The target is a HEAT repeat domain-containing protein from Streptomyces.

Target sequence: MDGQQALMALIDSAWAELNGSDAGRRDLCLDTVSDVLETGRLAQDDVERTVGRLATVALSGENHAVRESALHAVCTASAHYELPYRVVEPLAAGADGFEPLLLAYVLSVLGSTRDRAALPVVERFLHHPHPEVRQEASEALTDLDRHREPTRDTTA

Starting minibinder: LAFLIRFHSYYFRRMQEYISEEEFERIYNRAKDEWERDGGPENEQVFRKYFARVLKEEGLESLIIPLRL

This is the structural model for those sequences.
């Protein structure tokens, strides 16, 4: 089994355990997935599939701890891989369903895509009543604006 | 700076069974002070290293593996 296959096998094992666990162990299973993502050594297709599954958990009716661990794992993936907007778009679409702290995770992830498709969602939250949401929205906007024009092509 | 709020929330929840709230806040604030002194780079993975180092200096290295720091 090569190194990428072995790492993905660890994620598959953690996912199987998550389905058989109570809430207290389910967040730990998702934290294991985050640890494997943090290696930065998974195949891109495996990362994108795993992030999609994490987003589904984050959008689910799970308790706060499980949803936070899922979003924390997506943030870990966004720090170690380039995640296309399409992979995390479900989080943007469901943004109104997150309490402020969880929404802060989502905004961080959307900014990290560096894809202007995230702008309409991020802009909605710039004046949110909770400061943690406003701060993440502002930082995400900065990340998206900086990337939208990667040094105006006037390199004279 | 917004990641600090998320970091605090996540690790406070994960560390509740190991240390008191007062001890957590002291460790967190020391890490934050040291991180700010070095320019406060806005990167969660960088801040995480400061937090882990303070844990070691406080004699709490045994928490690093279970907290995945």
């Amino acid at each position: 089994m090569d190194g990428q296959q072995a790492l993905m096998a660890l994620i598959d094992s953690a996912w199987a355990e998550l389905n058989g666990s109570d809430a207290g162990r389910r967040d730990l299973c998702l934290d294991t997935v985050s640890d494997v993502l943090e290696t930065g050594r998974l195949a891109q297709d495996d990362v994108e599939r795993t992030v999609g599954r994490l987003a589904t958990v984050a959008l689910s009716g799970e308790n706060h701890a499980v949803r936070e661990s899922a979003l924390h794992a997506v943030c870990t993936a966004s720090a170690h891989y380039e995640l296309p907007y399409r992979v995390v778009e479900p989080l943007a679409a469901g943004a109104d369903g997150f309490e402020p702290l969880l929404l802060a995770y989502v905004l961080s992830v959307l900014g990290s895509t560096r894809d202007r498709a995230a702008l309409p969602v991020v802009e909605r939250f710039l004046h949110h009543p909770h400061p943690e949401v406003r701060q993440e929205a502002s930082e995400a906007l900065t990340d998206l604006d900086r990337h939208r024009e990667p040094t105006r092509d006037t390199t004279a | 700076l917004a990641f600090l709020i998320r970091f605090h929330s996540y690790y406070f929840r994960r560390m509740q069974e190991y240390i008191s709230e007062e001890e957590f806040e002291r460790i967190y604030n020391r890490a934050k002070d040291e991180w700010e002194r070095d320019g406060g780079p806005e990167n969660e993975q960088v801040f995480r290293k400061y937090f882990a180092r303070v844990l070691k200096e406080e004699g709490l290295e045994s928490l690093i593996i279970p907290l995945r720091l």

All structures and binding outcomes here are predictions, with no measurements behind them.

## Trial 1: R13I

R13I replaced an arginine on binder helix 1 that formed salt bridges with target D27 and E68 and hydrogen bonds with S69 and the A65 backbone. Against the starting design, it lost on predicted binding by a wide margin. The variant could not be placed reliably, probably because isoleucine offers neither charge nor side-chain hydrogen bonds to this acidic patch.

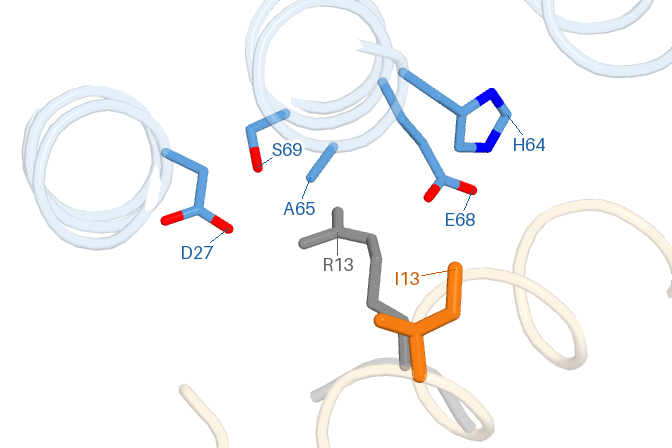
R13I overlaid on the earlier pose, with the old side chain gray, the new one orange and target residues, including D27 and E68, blue. The close-ups each come from a single predicted structure, whose polar contacts are dashed; the text follows the consensus of the predictions, so the two can differ.

## Trial 2: A2V/F3L/R48E/R68L

Binder A2 rested against target Q135 and E136, F3 grazed E136, and binder R48 and R68 paired with target E38 and D35. Predicted binding was greatly diminished by A2V/F3L/R48E/R68L, and no dependable complex emerged. Removing both arginines and putting an acid opposite target E38 could explain this, though the mutations were not separated.

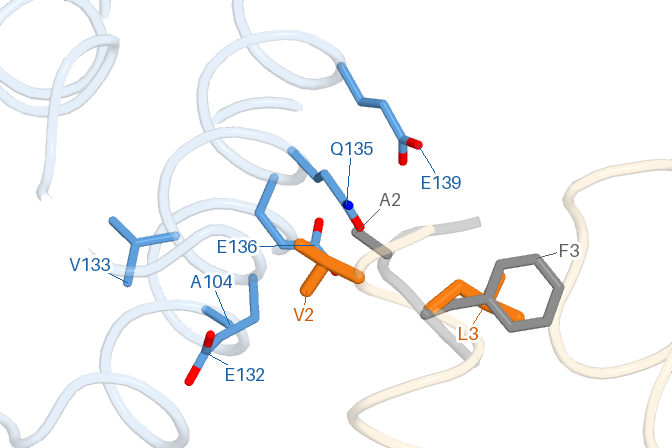
A2V/F3L overlaid on the earlier pose near target Q135 and E136.

## Trial 3: F3L

F3L alone shrank the side chain that skimmed target E136. It was about binding-neutral in the prediction, so the starting sequence remained the working design. Leucine made the same marginal contact, and binder E44 gained a hydrogen bond to target H72. The ring seemed dispensable, pointing to the other mutations for the loss in trial 2.

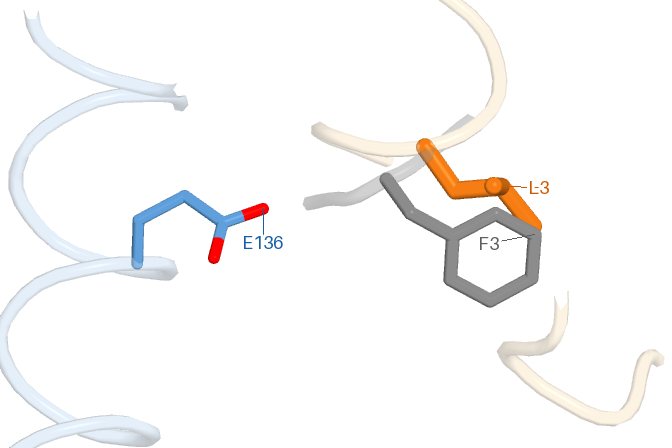
F3L beside target E136.

## Trial 4: E44K

E44K reversed a charge on binder helix 3 that only brushed target H72. The variant was predicted to associate far less readily than the working design, and its placement was uncertain. So faint a contact does not explain the loss, but adding positive charge was evidently no sure route to improvement on this acidic target.

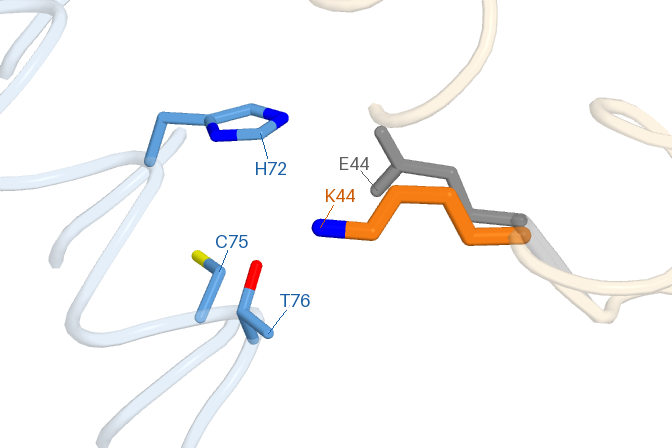
E44K overlaid on the earlier pose near target H72, C75 and T76.

## Trial 5: L1F/R6E/Y10F/Y11F

Binder R6 lay against target A104 and Y105, hydrogen-bonded to S108 and paired with E136. Binder Y10 hydrogen-bonded to target D31 and leaned on E68 and H72, while binder L1 and Y11 were peripheral. The predicted effect of L1F/R6E/Y10F/Y11F was much weaker binding, with no trustworthy arrangement. Repulsion from target E136 and the missing Y10 hydroxyl were both plausible causes.

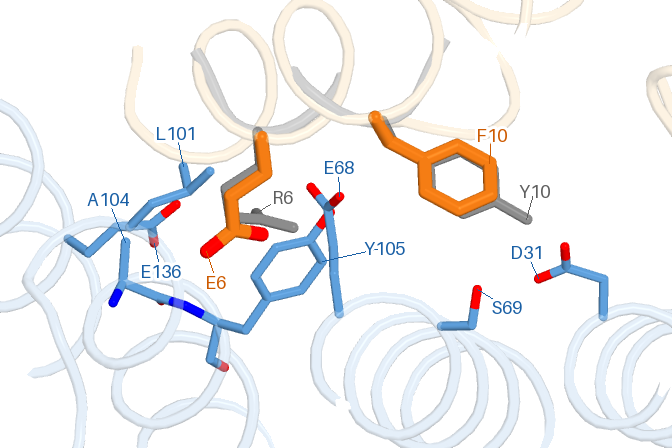
R6E/Y10F overlaid on the earlier pose near target D31, Y105 and E136.

## Trial 6: R13P

R13P removed the arginine bridging target D27 and E68. Against the working design, it lost heavily on computed binding, and the bound geometry was unresolved. Proline may have distorted the helix, but since isoleucine also fared badly, losing arginine's polar network was the simpler explanation.

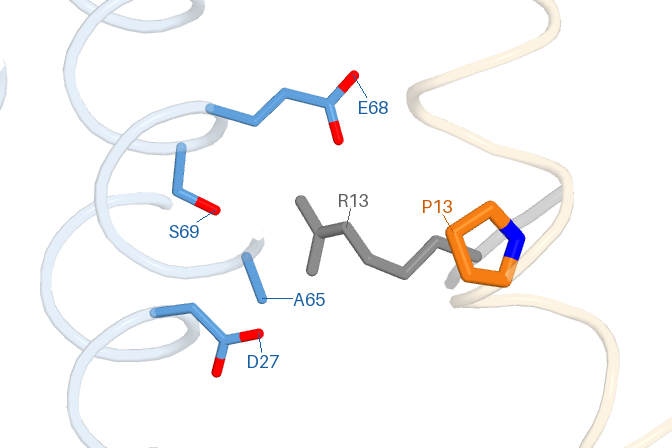
R13P overlaid on the earlier pose near target D27, A65, E68 and S69.

## Trial 7: L1F/R6M/Y10F/Y11R

This set changed binder R6 and Y10, the partners of target E136 and D31, along with the lightly engaged L1 and Y11. Computed binding was sharply diminished, and the binder had no well-defined position. Methionine avoided the charge reversal of trial 5, so repulsion at position 6 could not account for both results. Both sets removed the R6 salt bridge and Y10 hydroxyl.

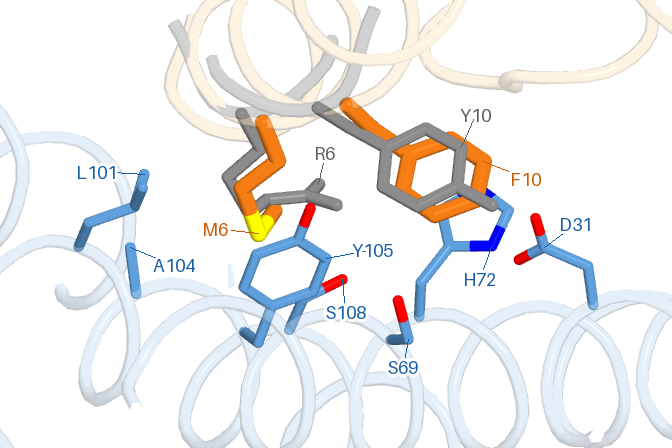
R6M/Y10F near target D31, H72, Y105 and S108.

## Trial 8: Y10R

Y10R replaced the tyrosine lying against target D31, E68 and H72. It was a clear predicted loss for binding. Arginine formed a salt bridge with D31 and still reached E68 and H72, but binder R6, S9 and R13 each lost a hydrogen bond. The rigid ring may have seated the helix in a way that a flexible cation could not.

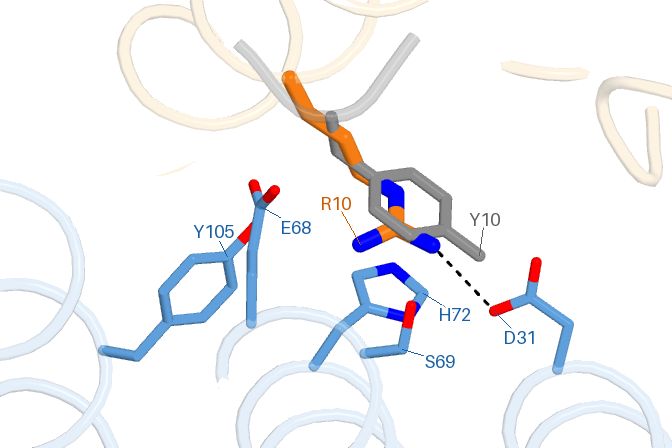
Y10R among target D31, E68 and H72.

## Trial 9: I5Y

I5Y enlarged a binder helix 1 residue that touched only target E132. The variant was predicted to associate more readily and became the working design. Tyrosine kept that contact and also reached target L101, A104 and H130. Its broad ring probably covered a partly nonpolar patch that isoleucine had left open.

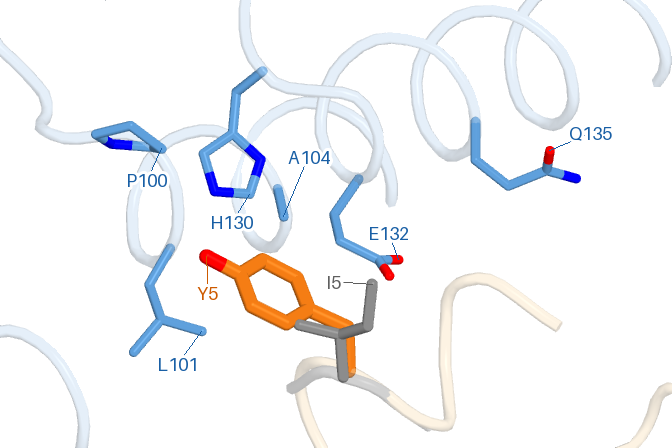
I5Y among target L101, A104, H130 and E132.

## Trial 10: F3L/S9G/Y10F/R68Y

Binder S9 and Y10 hydrogen-bonded to target E68 and D31, binder R68 paired with target D35, and F3 was marginal. F3L/S9G/Y10F/R68Y was predicted to give far weaker binding, without a credible docked structure. F3L had been tolerated alone, so suspicion fell on the lost polar groups and on glycine's tendency to loosen helices.

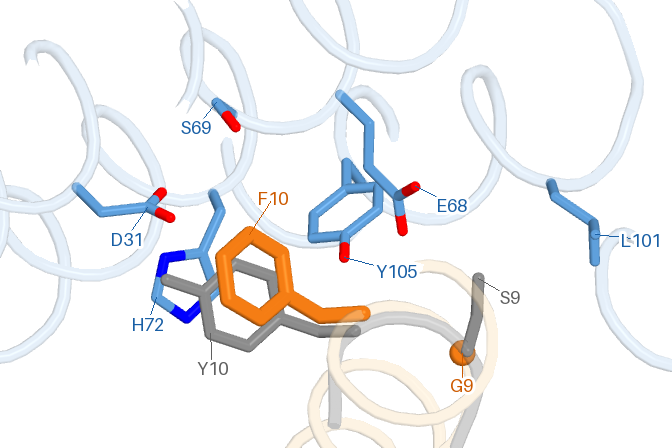
S9G/Y10F near target D31, E68, H72 and L101.

## Trial 11: L1N/F3I/Y10P/R14E

Binder Y10 and R14 both engaged target D31, while L1 and F3 hardly met the target. Against the working design, L1N/F3I/Y10P/R14E lost badly on predicted binding. Its contacts could not be assigned reliably. A proline within the binding helix and an acid facing D31 could each have been responsible.

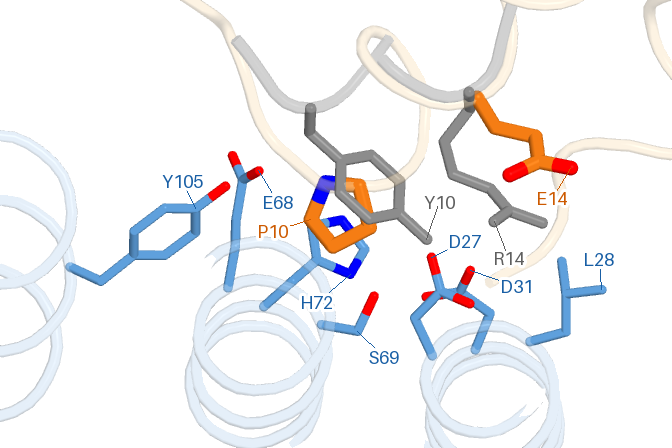
Y10P/R14E overlaid on the earlier pose near target D27, D31 and E68.

## Trial 12: Y5M

Y5M exchanged the ring spanning target L101, A104, H130 and E132 for a flexible chain. Predicted binding was diminished, so tyrosine stayed. Methionine touched only E132, just as isoleucine had, suggesting that the ring's shape and reach mattered more than hydrophobicity alone.

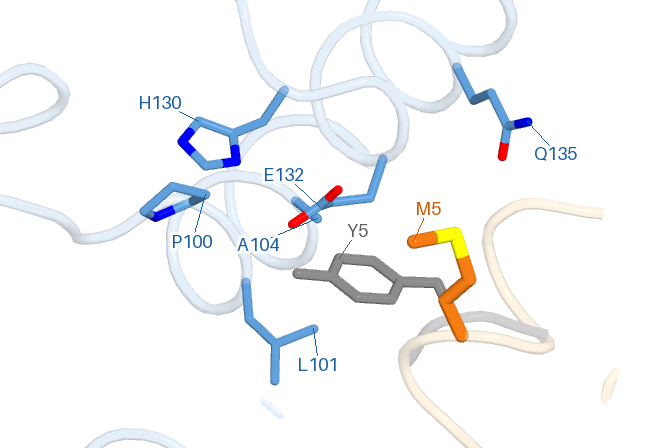
Y5M among target L101, A104, H130 and E132.

## Trial 13: L1F/F3M/R13Q/R14K

This set altered the binder's peripheral L1 and F3, plus R13, paired with target D27 and E68, and R14, paired with D31. The variant was predicted to associate much less readily than the working design.

Binder K14 formed salt bridges with target D27 and D31, but Q13 kept only contact with target A65 and a hydrogen bond to E68. Binder A2, Y5 and R6 also lost contacts. The result fitted a need for arginine at position 13, without isolating it.

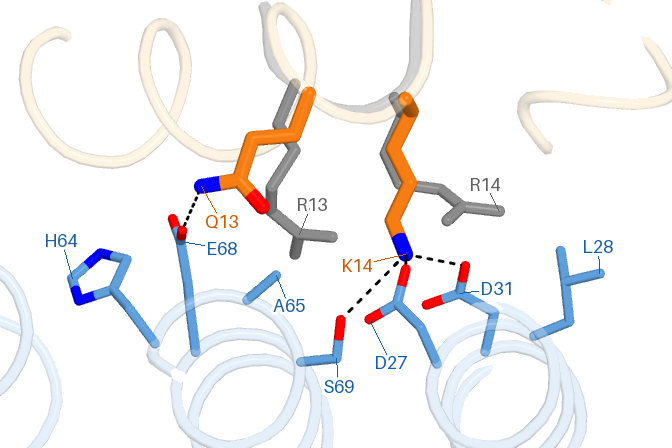
R13Q/R14K near target D27, D31, A65 and E68.

## Trial 14: L1M/F3L/E42K/P66F

Binder E42 sat near the like-charged target E139, while binder L1 and F3 made glancing contacts and P66 had no lasting one. The predicted effect of L1M/F3L/E42K/P66F was stronger binding, and all four mutations entered the working design.

None of the new side chains gripped the target, and K42 only skimmed E139. Binder R14 and E44 gained hydrogen bonds to target S69 and H72, while binder A2 and R13 lost theirs to E139 and S69. Relief of repulsion at position 42 was plausible, but no variant tested it alone.

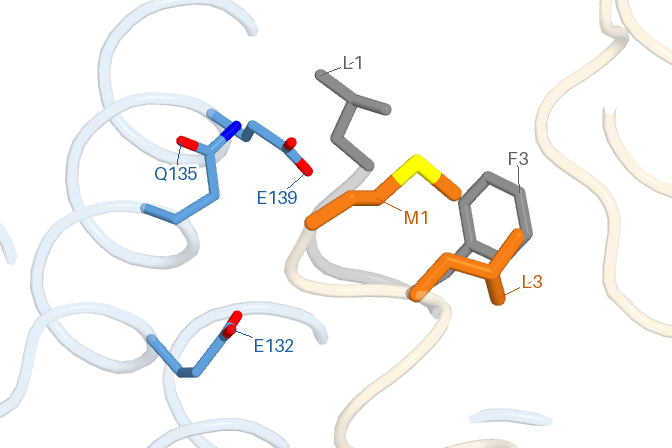
L1M/F3L near target E132, Q135 and E139.

## Trial 15: Y28L/R30K/W35L/V46T

These positions on binder helices 2 and 3 had no persistent contact with the target. Against the working design, Y28L/R30K/W35L/V46T won on computed binding and was carried forward. The replacements also stayed off the target, but binder Q45 now hydrogen-bonded to target E38, and the binder's A2 backbone regained its bond to E139. The helices may have settled differently, though the contacts did not reveal why.

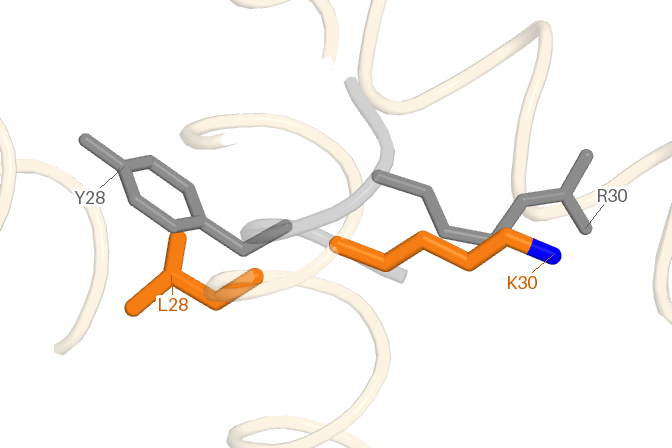
Y28L/R30K, with no target residue near enough to draw.

## Trial 16: Q45L

Q45L removed the amide that hydrogen-bonded to target E38. Predicted binding was essentially unaffected, and the mutation was not kept. Leucine scarcely reached E38, while binder A2 gained contact with target E139 and binder E44 sat near the like-charged E38. The hydrogen bond appeared to contribute little.

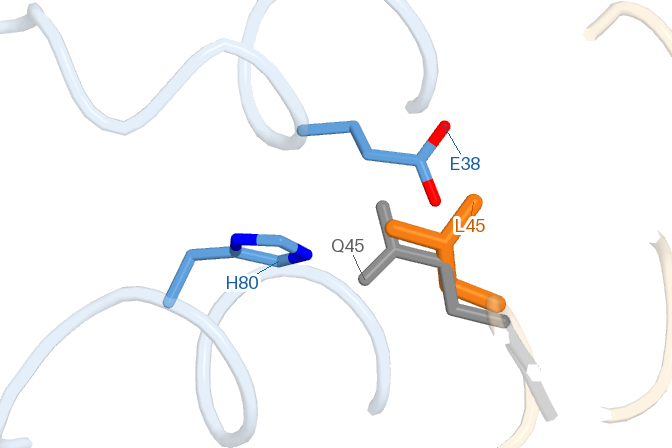
Q45L near target E38 and H80.

## Trial 17: R6A/S9G/Y11D/R14V

Binder R6 paired with target E136, S9 hydrogen-bonded to target E68, Y11 grazed target H72, and R14 bridged target D27 and D31. R6A/S9G/Y11D/R14V was a large predicted loss for binding and left no convincing complex. Stripping two arginines and adding an acid probably spoiled the helix's charge match with the target.

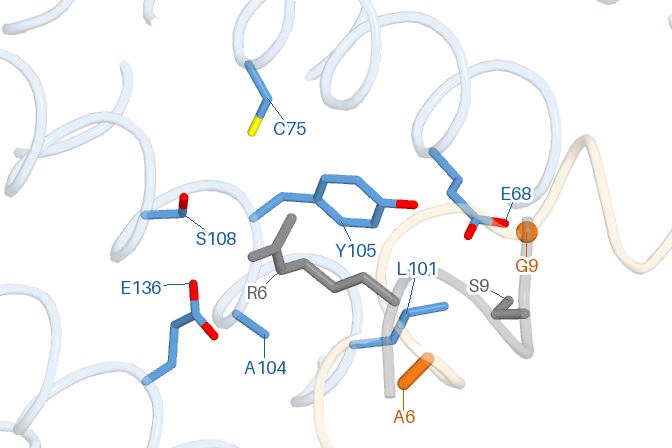
R6A/S9G overlaid on the earlier pose near target E68, L101, Y105 and E136.

## Trial 18: E17P/N29Y/K30R/E34Y

This set changed a binder loop residue and three helix 2 residues, none in sustained contact with the target. The variant was predicted to associate about as readily as the working design, which was retained. Binder A2 gained contact with target E139, but the new side chains stayed clear of the interface, probably explaining the tolerance.

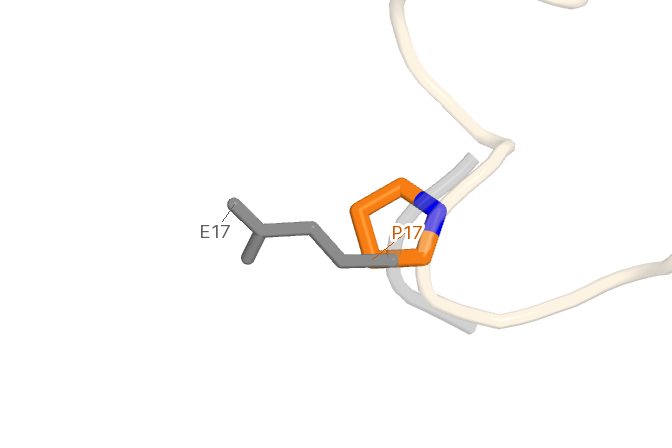
E17P, with no target residue near enough to draw.

## Trial 19: Q45M

Q45M replaced the glutamine hydrogen-bonded to target E38. The predicted effect was neither stronger nor weaker binding, so glutamine stayed. Methionine rested against E38 without that bond, supporting the inference from leucine that it was optional.

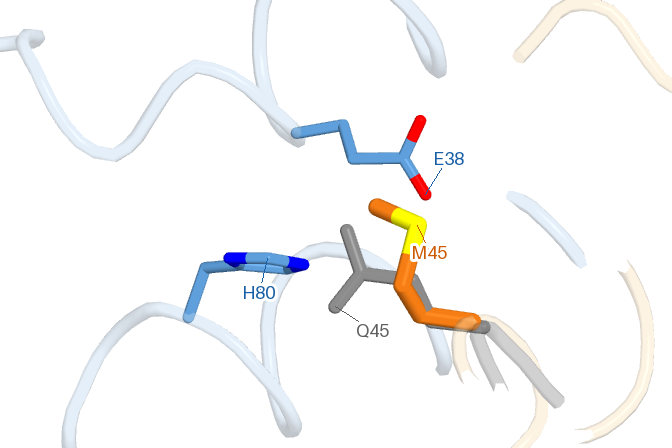
Q45M near target E38 and H80.

## What the predictions favored

The best design came from trial 15 and was predicted to bind far better than the start. It carried L1M/F3L/I5Y/Y28L/R30K/W35L/E42K/V46T/P66F.

Final sequence: MALLYRFHSYYFRRMQEYISEEEFERILNKAKDELERDGGPKNEQTFRKYFARVLKEEGLESLIIFLRL

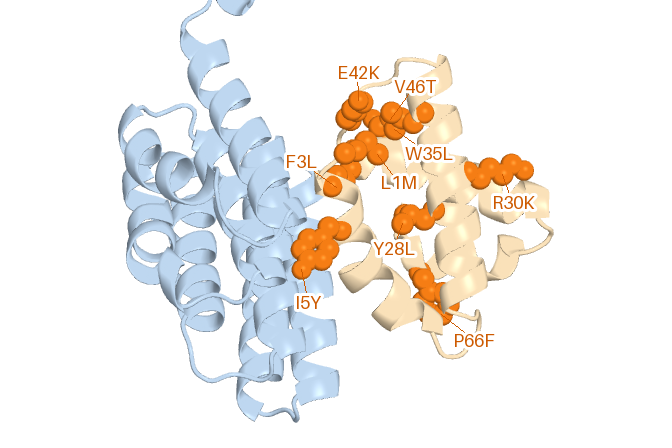
The final complex, with the target pale blue, the binder pale orange and side chains that differ from the start as orange spheres.

The predictions favored a binder whose first helix presented arginines to the target's acids: R6 to E136, R13 to D27 and E68, and R14 to D27 and D31. The case for R13 was strongest, since it alone of the three was replaced singly. Binder R48 and R68 extended this charge match to target E38, D31 and D35, while the small polar S9 hydrogen-bonded to target E68.

Two binder tyrosines were also preferred. Y5 covered target L101, A104, H130 and E132 and, in the final model, hydrogen-bonded to the L101 backbone. Y10 combined a hydrogen bond to target D31 with contact along E68, S69 and H72. Binder positions 3 and 45 tolerated the nonpolar replacements tried singly, and a set of changes outside the interface also improved predicted binding.

The predictions argued against replacing binder R13, giving up either ring, or putting lysine in place of E44, which faced target H72. With less certainty, because those mutations came in groups, they also disfavored glycine in the binding helix and acids opposite the target's carboxylates.